Q: The target is the protein-export protein SecB from Alphaproteobacteria, with this sequence: MADEQPQQPEGAAPDQQQPLGIEIMAQYVKDLSFENPNAPESLSQHAGQPAIDIGVSVAVNEKGALSEGAYEVILHLKADAKTDEGQKTAFVIELAYGALFRLQNVPQNLLNFVLLAEAPRLIFPYARRVFADAVRDGGFPPLMLEPIDFMKLAQQQMAQQGGQPENGGGQQGGGSQDGGETPNIILPS

The starting design is an 87-residue minibinder: MKIELEMRQGDEEVEYELEVDPDDEEAVLMAEGIAFLFYMAETYGSSRELLDLMREVGERALRASPEEWEAILHEGLRRIAELKSRQ

Modelled complex:
Amino acid sequence: MADEQPQQPEGAAPDQQQPLGIEIMAQYVKDLSFENPNAPESLSQHAGQPAIDIGVSVAVNEKGALSEGAYEVILHLKADAKTDEGQKTAFVIELAYGALFRLQNVPQNLLNFVLLAEAPRLIFPYARRVFADAVRDGGFPPLMLEPIDFMKLAQQQMAQQGGQPENGGGQQGGGSQDGGETPNIILPS
Amino acid sequence: MKIELEMRQGDEEVEYELEVDPDDEEAVLMAEGIAFLFYMAETYGSSRELLDLMREVGERALRASPEEWEAILHEGLRRIAELKSRQ
Repeated sequence: MADEQPQQPEGAAPDQQQPLGIEIMAQYVKDLSFENPNAPESLSQHAGQPAIDIGVSVAVNEKGALSEGAYEVILHLKADAKTDEGQKTAFVIELAYGALFRLQNVPQNLLNFVLLAEAPRLIFPYARRVFADAVRDGGFPPLMLEPIDFMKLAQQQMAQQGGQPENGGGQQGGGSQDGGETPNIILPS
Repeated sequence: MKIELEMRQGDEEVEYELEVDPDDEEAVLMAEGIAFLFYMAETYGSSRELLDLMREVGERALRASPEEWEAILHEGLRRIAELKSRQ
């Protein structure tokens, strides 16, 4: 067993600091696009309720050159809303909501859980509001996303990255592990 | 390989060690998820109820087979959240 002793805080008392963890240094919209290509007809009283397809993913960029222990976490939220049995776009929205985090005293084997599960959980409420406001400004009811299970999303992403897929029938059938489990969505009516 | 489950609250320390086959990537992922619960619990602050919960989680994980660790992880997440909301 060859392990490098992680740089662990020694003897820290809980009330000395907040200190195993994760600090948000900055938050920002990296990209937001909203398209309503069939307005004004899409706003007609006869347009009907759109069918909405939601996508969620998380990306991480190491920013150690900017600041020690810094990581950028980007929460990608996407909705594609269609009417007429999928034949007409009502709207498309894509949001890349970013935050710069500083991690301190995080054991190496937990780093991906912190970055792919805890970090996006912390910024999701803010990204959710930006997303909903953009849909409302487009003339549609605000699209309020339900809470997302970021732990499950992170585990699925790490399983895809964690090694070579087992071949030889180990991965049969379309038990697809897409990392974009569709969240349950409760639309305000 | 060995994955440590550890948490400190004041003078109390909770510590367990899971042994996992490093080639069983799913089991490694679940064991690391359980270790993450201990990290979260430590960052949430101190309570006797949280300490007792993490002892229960650790003891269950030690007795469980790797196939059972996913259930332990998800139940642990739920119970930590419930304790936090009652603060």

Where do they meet?

A: On a largely helical, hydrophobic patch of SecB. From the binder's first helix, F36 rests against target F113, V114 and M151, with binder L29, M30, E32 and Y39 covering the surface nearby. Binder L77, in the third helix, also reaches target M151. Every structure and outcome here is computed, and none is measured.

Q: The first round is L29→I. This binder leucine lies against target M158 and A159. What happens?

A: The swap is predicted to be harmless, and the start remains the running best. The pose shifts, but isoleucine meets the same target residues, probably because it matches leucine in size and hydrophobicity.

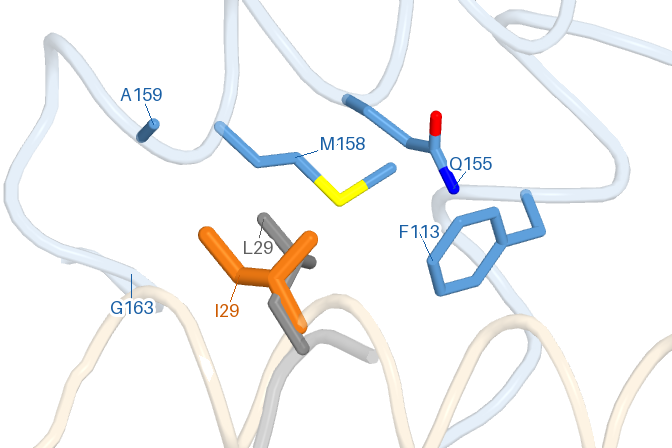
L29→I is shown near target Q155, M158 and A159, with the old side chain gray, the new one orange and target residues blue. Throughout, dashed lines are the polar contacts of just the one model drawn; the text goes by what most predictions agree on, which may be fewer bonds.

Q: What about M30→N, where the binder's methionine leans on target Q155?

A: Predicted binding is essentially unchanged, so the swap is not kept. Asparagine hydrogen-bonds to Q155 and the binder moves. Binder M40 now meets target E118 and binder E70 forms a salt bridge with target K152, while binder L29 leaves target M158. The gains and losses may cancel.

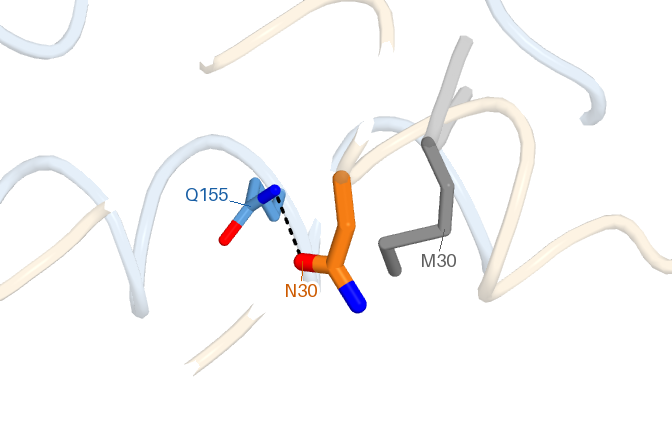
M30→N is shown beside target Q155.

Q: Binder E32 lies against target F113. How does E32→I fare?

A: It is inferior by the score, and the variant cannot be placed reliably on the target. A hydrophobic residue might seem a natural partner for phenylalanine, but this spot may prefer a polar tip, or lack room for a branch near the backbone.

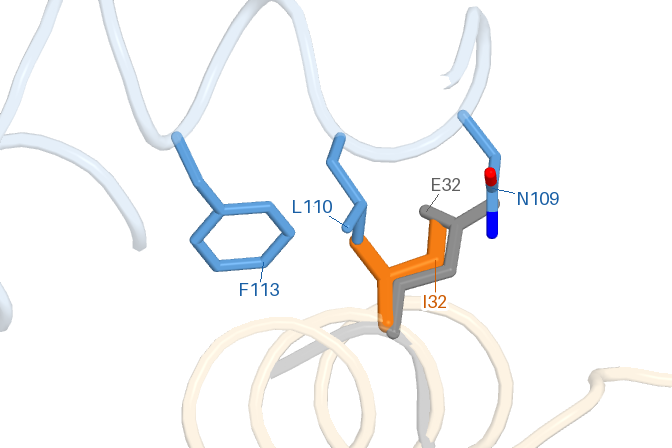
E32→I is overlaid on the earlier pose, near target N109, L110 and F113.

Q: And Y39→L, replacing the first-helix tyrosine that covers target L110 and V114?

A: The modelled interaction gets weaker, with no dependable pose. Leucine is hydrophobic but shorter, and may fail to span the surface that the ring and its hydroxyl reach.

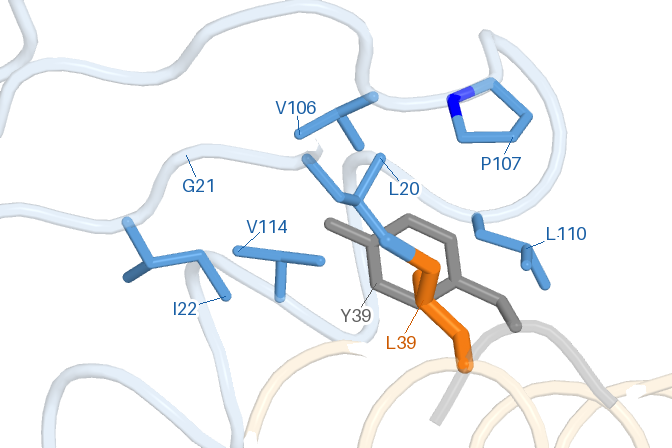
Y39→L is shown with target L20, P107, L110 and V114.

Q: Next is E32→Q + F36→L + E42→M, all in the first helix. E32 touches target F113, F36 touches F113, V114 and M151, and E42 has no regular partner. What is the effect?

A: The predicted effect is negative, and the binding arrangement becomes uncertain. Removing a central aromatic ring is a plausible cause, though the swaps cannot be judged separately.

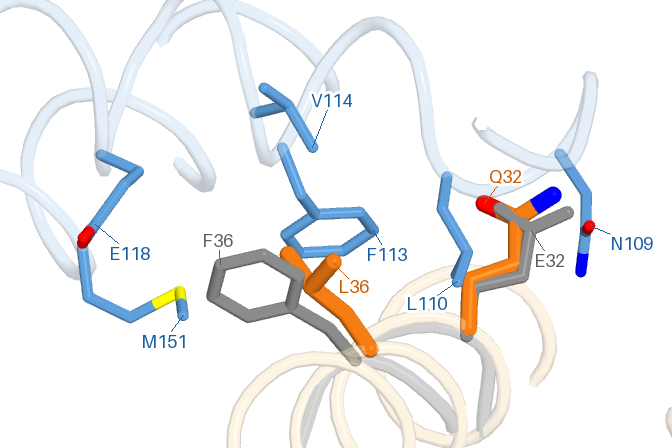
F36→L and E32→Q are overlaid on the earlier pose, near target F113, V114 and M151.

Q: What of E32→S + Y39→F + L73→F? Binder E32 meets target F113, Y39 meets L110 and V114, and L73, in the third helix, grazes Q155.

A: Predicted binding is reduced, so the start is still the running best. No reliable pose emerges. A shorter side chain at 32, a missing hydroxyl at 39 or extra bulk at 73 could each contribute.

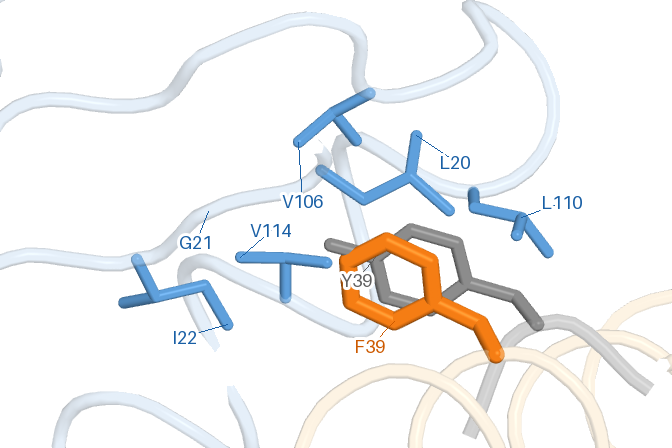
Y39→F is shown among target L20, I22, L110 and V114.

Q: Then comes I3→V + E25→R + M30→N. Binder I3, in the first strand, has no lasting target contact. In the first helix, E25 brushes target G162 and M30 rests on Q155. How does it compare?

A: It is superior by the score and becomes the running best, with all three swaps carried forward. In a shifted pose, N30 hydrogen-bonds to target Q155, R25 skims A159, G162 and G163, and V3 still has no steady partner. M30→N alone makes little difference, so the gain presumably involves the other swaps. The charge reversal at 25 is a candidate, but it is not isolated.

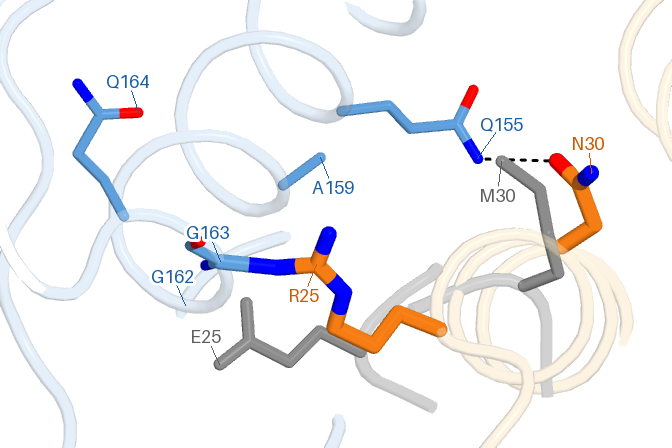
E25→R and M30→N are shown with target Q155, A159, G162 and G163.

Q: From there, what does R25→L + T43→K + E70→D do? Binder R25 skims target A159, G162 and G163, first-helix T43 sits against target L20, and third-helix E70 has no steady contact.

A: It is predicted to be very harmful, leaving no trustworthy pose. Lysine may bring an unwelcome charge next to the target's leucine, and aspartate tends to suit helices poorly, but losing the arginine could matter too.

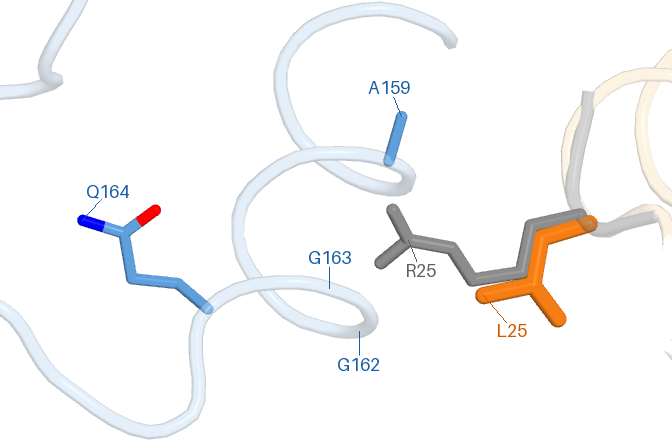
R25→L is overlaid on the earlier pose, near target A159, G162 and G163.

Q: What about L29→I on this background, where the leucine again touches target M158 and A159?

A: Predicted binding is improved, and the swap joins the running best. Isoleucine keeps those partners and adds target Q155, while binder M40 gains contact with target E118. The same swap is neutral in the starting design, so its value seems to depend on the surrounding residues and the pose they set.

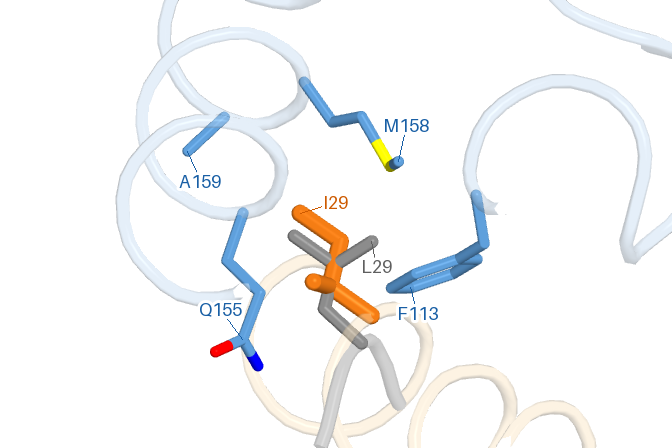
L29→I is shown with target F113, Q155, M158 and A159.

Q: Binder L73 now rests on target M151. What follows from L73→V?

A: The predicted effect is neutral, and the running best keeps leucine. Valine still reaches M151, suggesting that a smaller hydrophobic residue suffices. Elsewhere, binder Y39 loses a hydrogen bond to the backbone of target L20, at no evident cost.

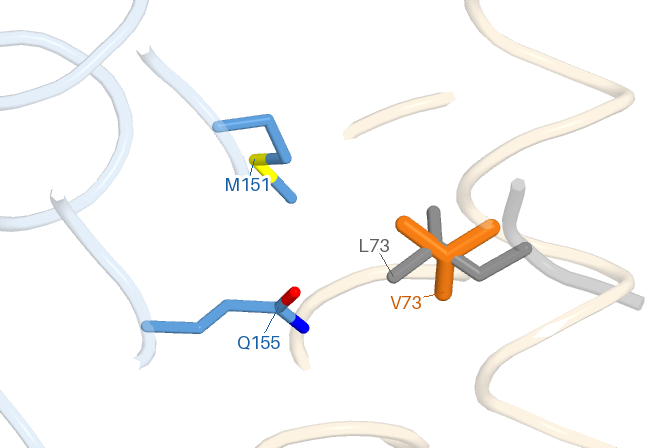
L73→V is shown beside target M151 and Q155.

Q: How about A35→G + F36→W + Y39→F, in the first helix? A35 grazes target L110, and F36 contacts F113, V114, E118 and M151. Y39 lies against target P107, L110 and V114 and hydrogen-bonds to the L20 backbone.

A: The modelled interaction gets much weaker, and the binder has no clear placement. Tryptophan may crowd the central patch, glycine may loosen the helix, and phenylalanine lacks tyrosine's hydroxyl. This round cannot tell those explanations apart.

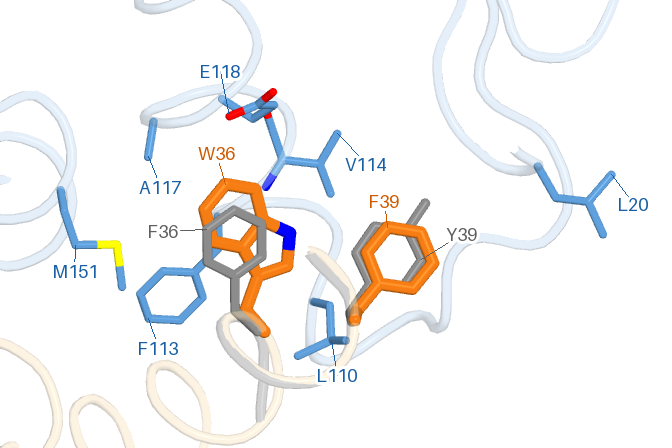
F36→W and Y39→F are overlaid on the earlier pose, near target L20, L110, F113, V114 and M151.

Q: And E32→N, at the binder glutamate lying against target F113?

A: This is predicted to be helpful and is carried into the running best. Asparagine stays against F113 while also touching target N109 and hydrogen-bonding to it. A short, neutral amide appears to suit both neighbours, whereas the isoleucine tried earlier has no side-chain group for such a bond.

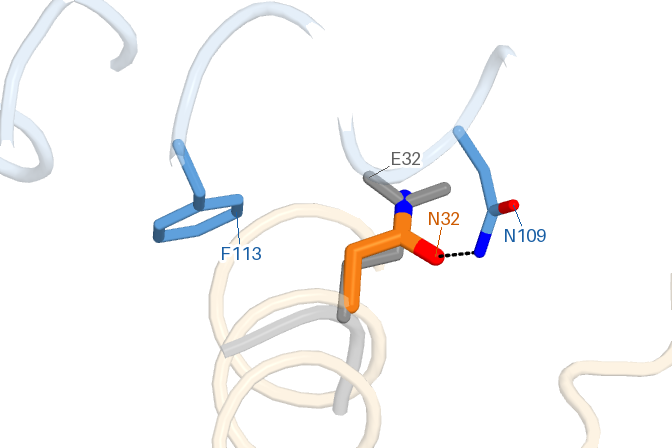
E32→N is shown with target N109 and F113.

Q: Next is N32→W + G33→E + L77→I. Binder N32 has those contacts with target N109 and F113, G33 lightly touches F113 and M151, and L77 leans on M151. What is predicted?

A: The variant is far inferior by the score, with no credible pose. Tryptophan removes the amide, and glutamate adds bulk and charge where glycine sits close to hydrophobic target residues. Either could be responsible, as could altered packing at 77.

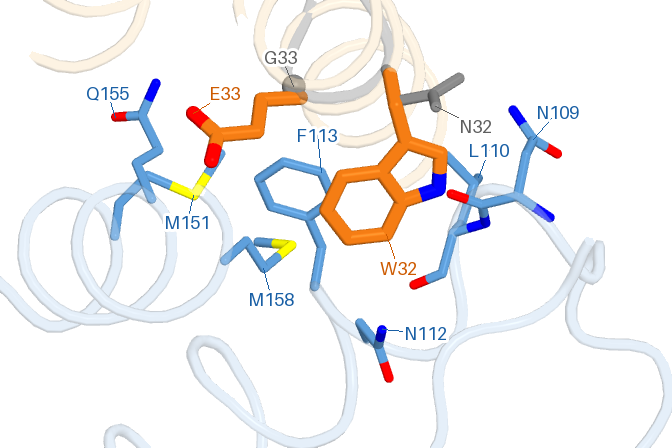
N32→W and G33→E are overlaid on the earlier pose, near target N109, F113 and M151.

Q: Binder E70 now just brushes target Q155. What does E70→A do?

A: Predicted binding is reduced, so glutamate stays. Alanine has no steady target contact, but losing so slight a touch does not readily explain the result.

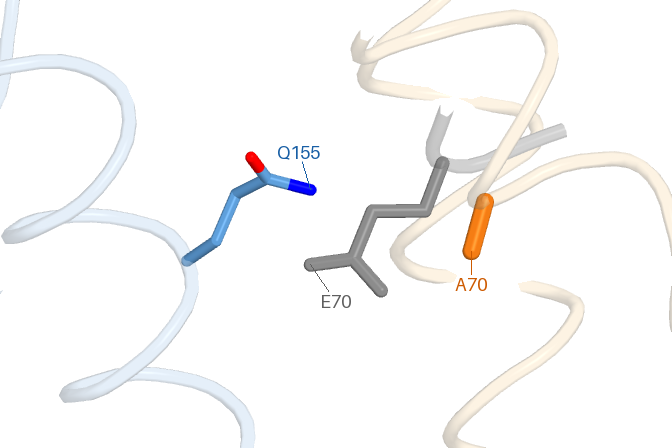
E70→A is shown near target Q155.

Q: What about Y44→I? This first-helix tyrosine lies against target E118 and hydrogen-bonds to it.

A: The predicted effect is strongly negative, and no reliable complex is modelled. Tyrosine can offer a hydroxyl to a carboxylate, while isoleucine has neither that donor nor the reach, which probably accounts for the drop.

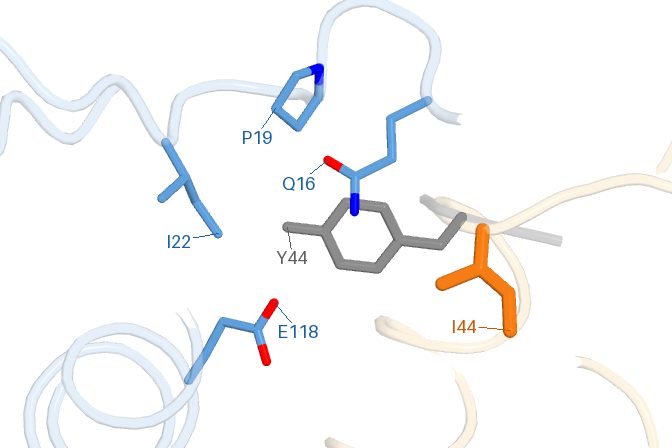
Y44→I is overlaid on the earlier pose, near target P19, I22 and E118.

Q: And Y39→R, with the tyrosine in the running best resting on target L110?

A: It is predicted to be very harmful, and the pose is left in doubt. A flexible, charged side chain probably suits this hydrophobic surface poorly. Since leucine also loses here, hydrophobicity alone seems insufficient, and the ring's shape may matter.

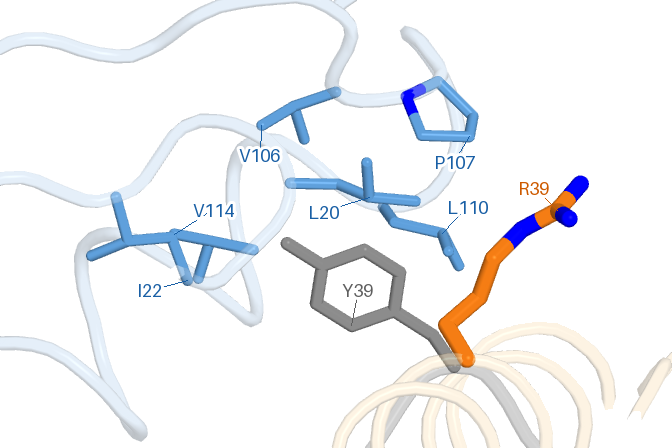
Y39→R is overlaid on the earlier pose, near target L20, P107, L110 and V114.

Q: Which design ranks highest overall?

A: The one carrying I3→V + E25→R + L29→I + M30→N + E32→N. It is far superior to the start by the score, and its interface is predicted with confidence. Its sequence is: MKVELEMRQGDEEVEYELEVDPDDREAVINANGIAFLFYMAETYGSSRELLDLMREVGERALRASPEEWEAILHEGLRRIAELKSRQ

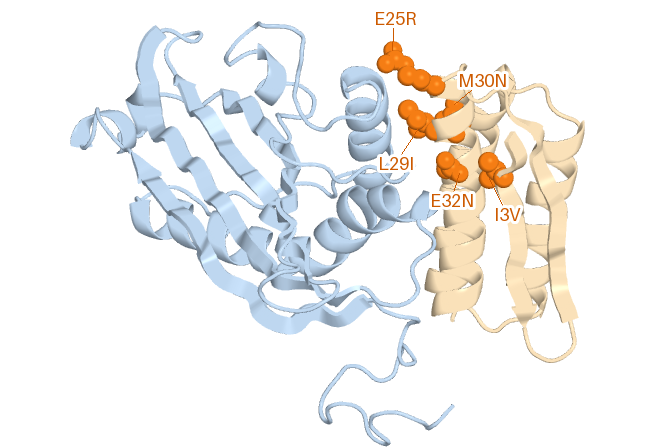
The final complex is shown with the target pale blue, the binder pale orange and the side chains that differ from the start as orange spheres.

Q: What does this target want from a binder?

A: The predictions favor a helix with a hydrophobic centre and well-placed hydrogen-bonding groups around it. Binder F36 covers target F113, V114, E118 and M151, and binder Y39 lays its ring on target L110. Aliphatic side chains complete the patch: binder I29 on target M158 and A159, and binder L73 and L77 on target M151, with valine tolerated at 73.

Around that centre, they favor short amides at binder positions 30 and 32, pairing with target Q155 and N109 respectively, and tyrosine at 44 for target E118. Binder H74 rests on target K152 and hydrogen-bonds to Q155, while binder R25 lies against target G162. Glutamate is preferred to alanine at binder position 70, for reasons the contacts leave unclear.

They disfavor isoleucine at binder positions 32 and 44, and leucine or arginine at 39. Resizing F36 or adding charge at 33 or 43 also looks risky, though that evidence comes only from combined swaps.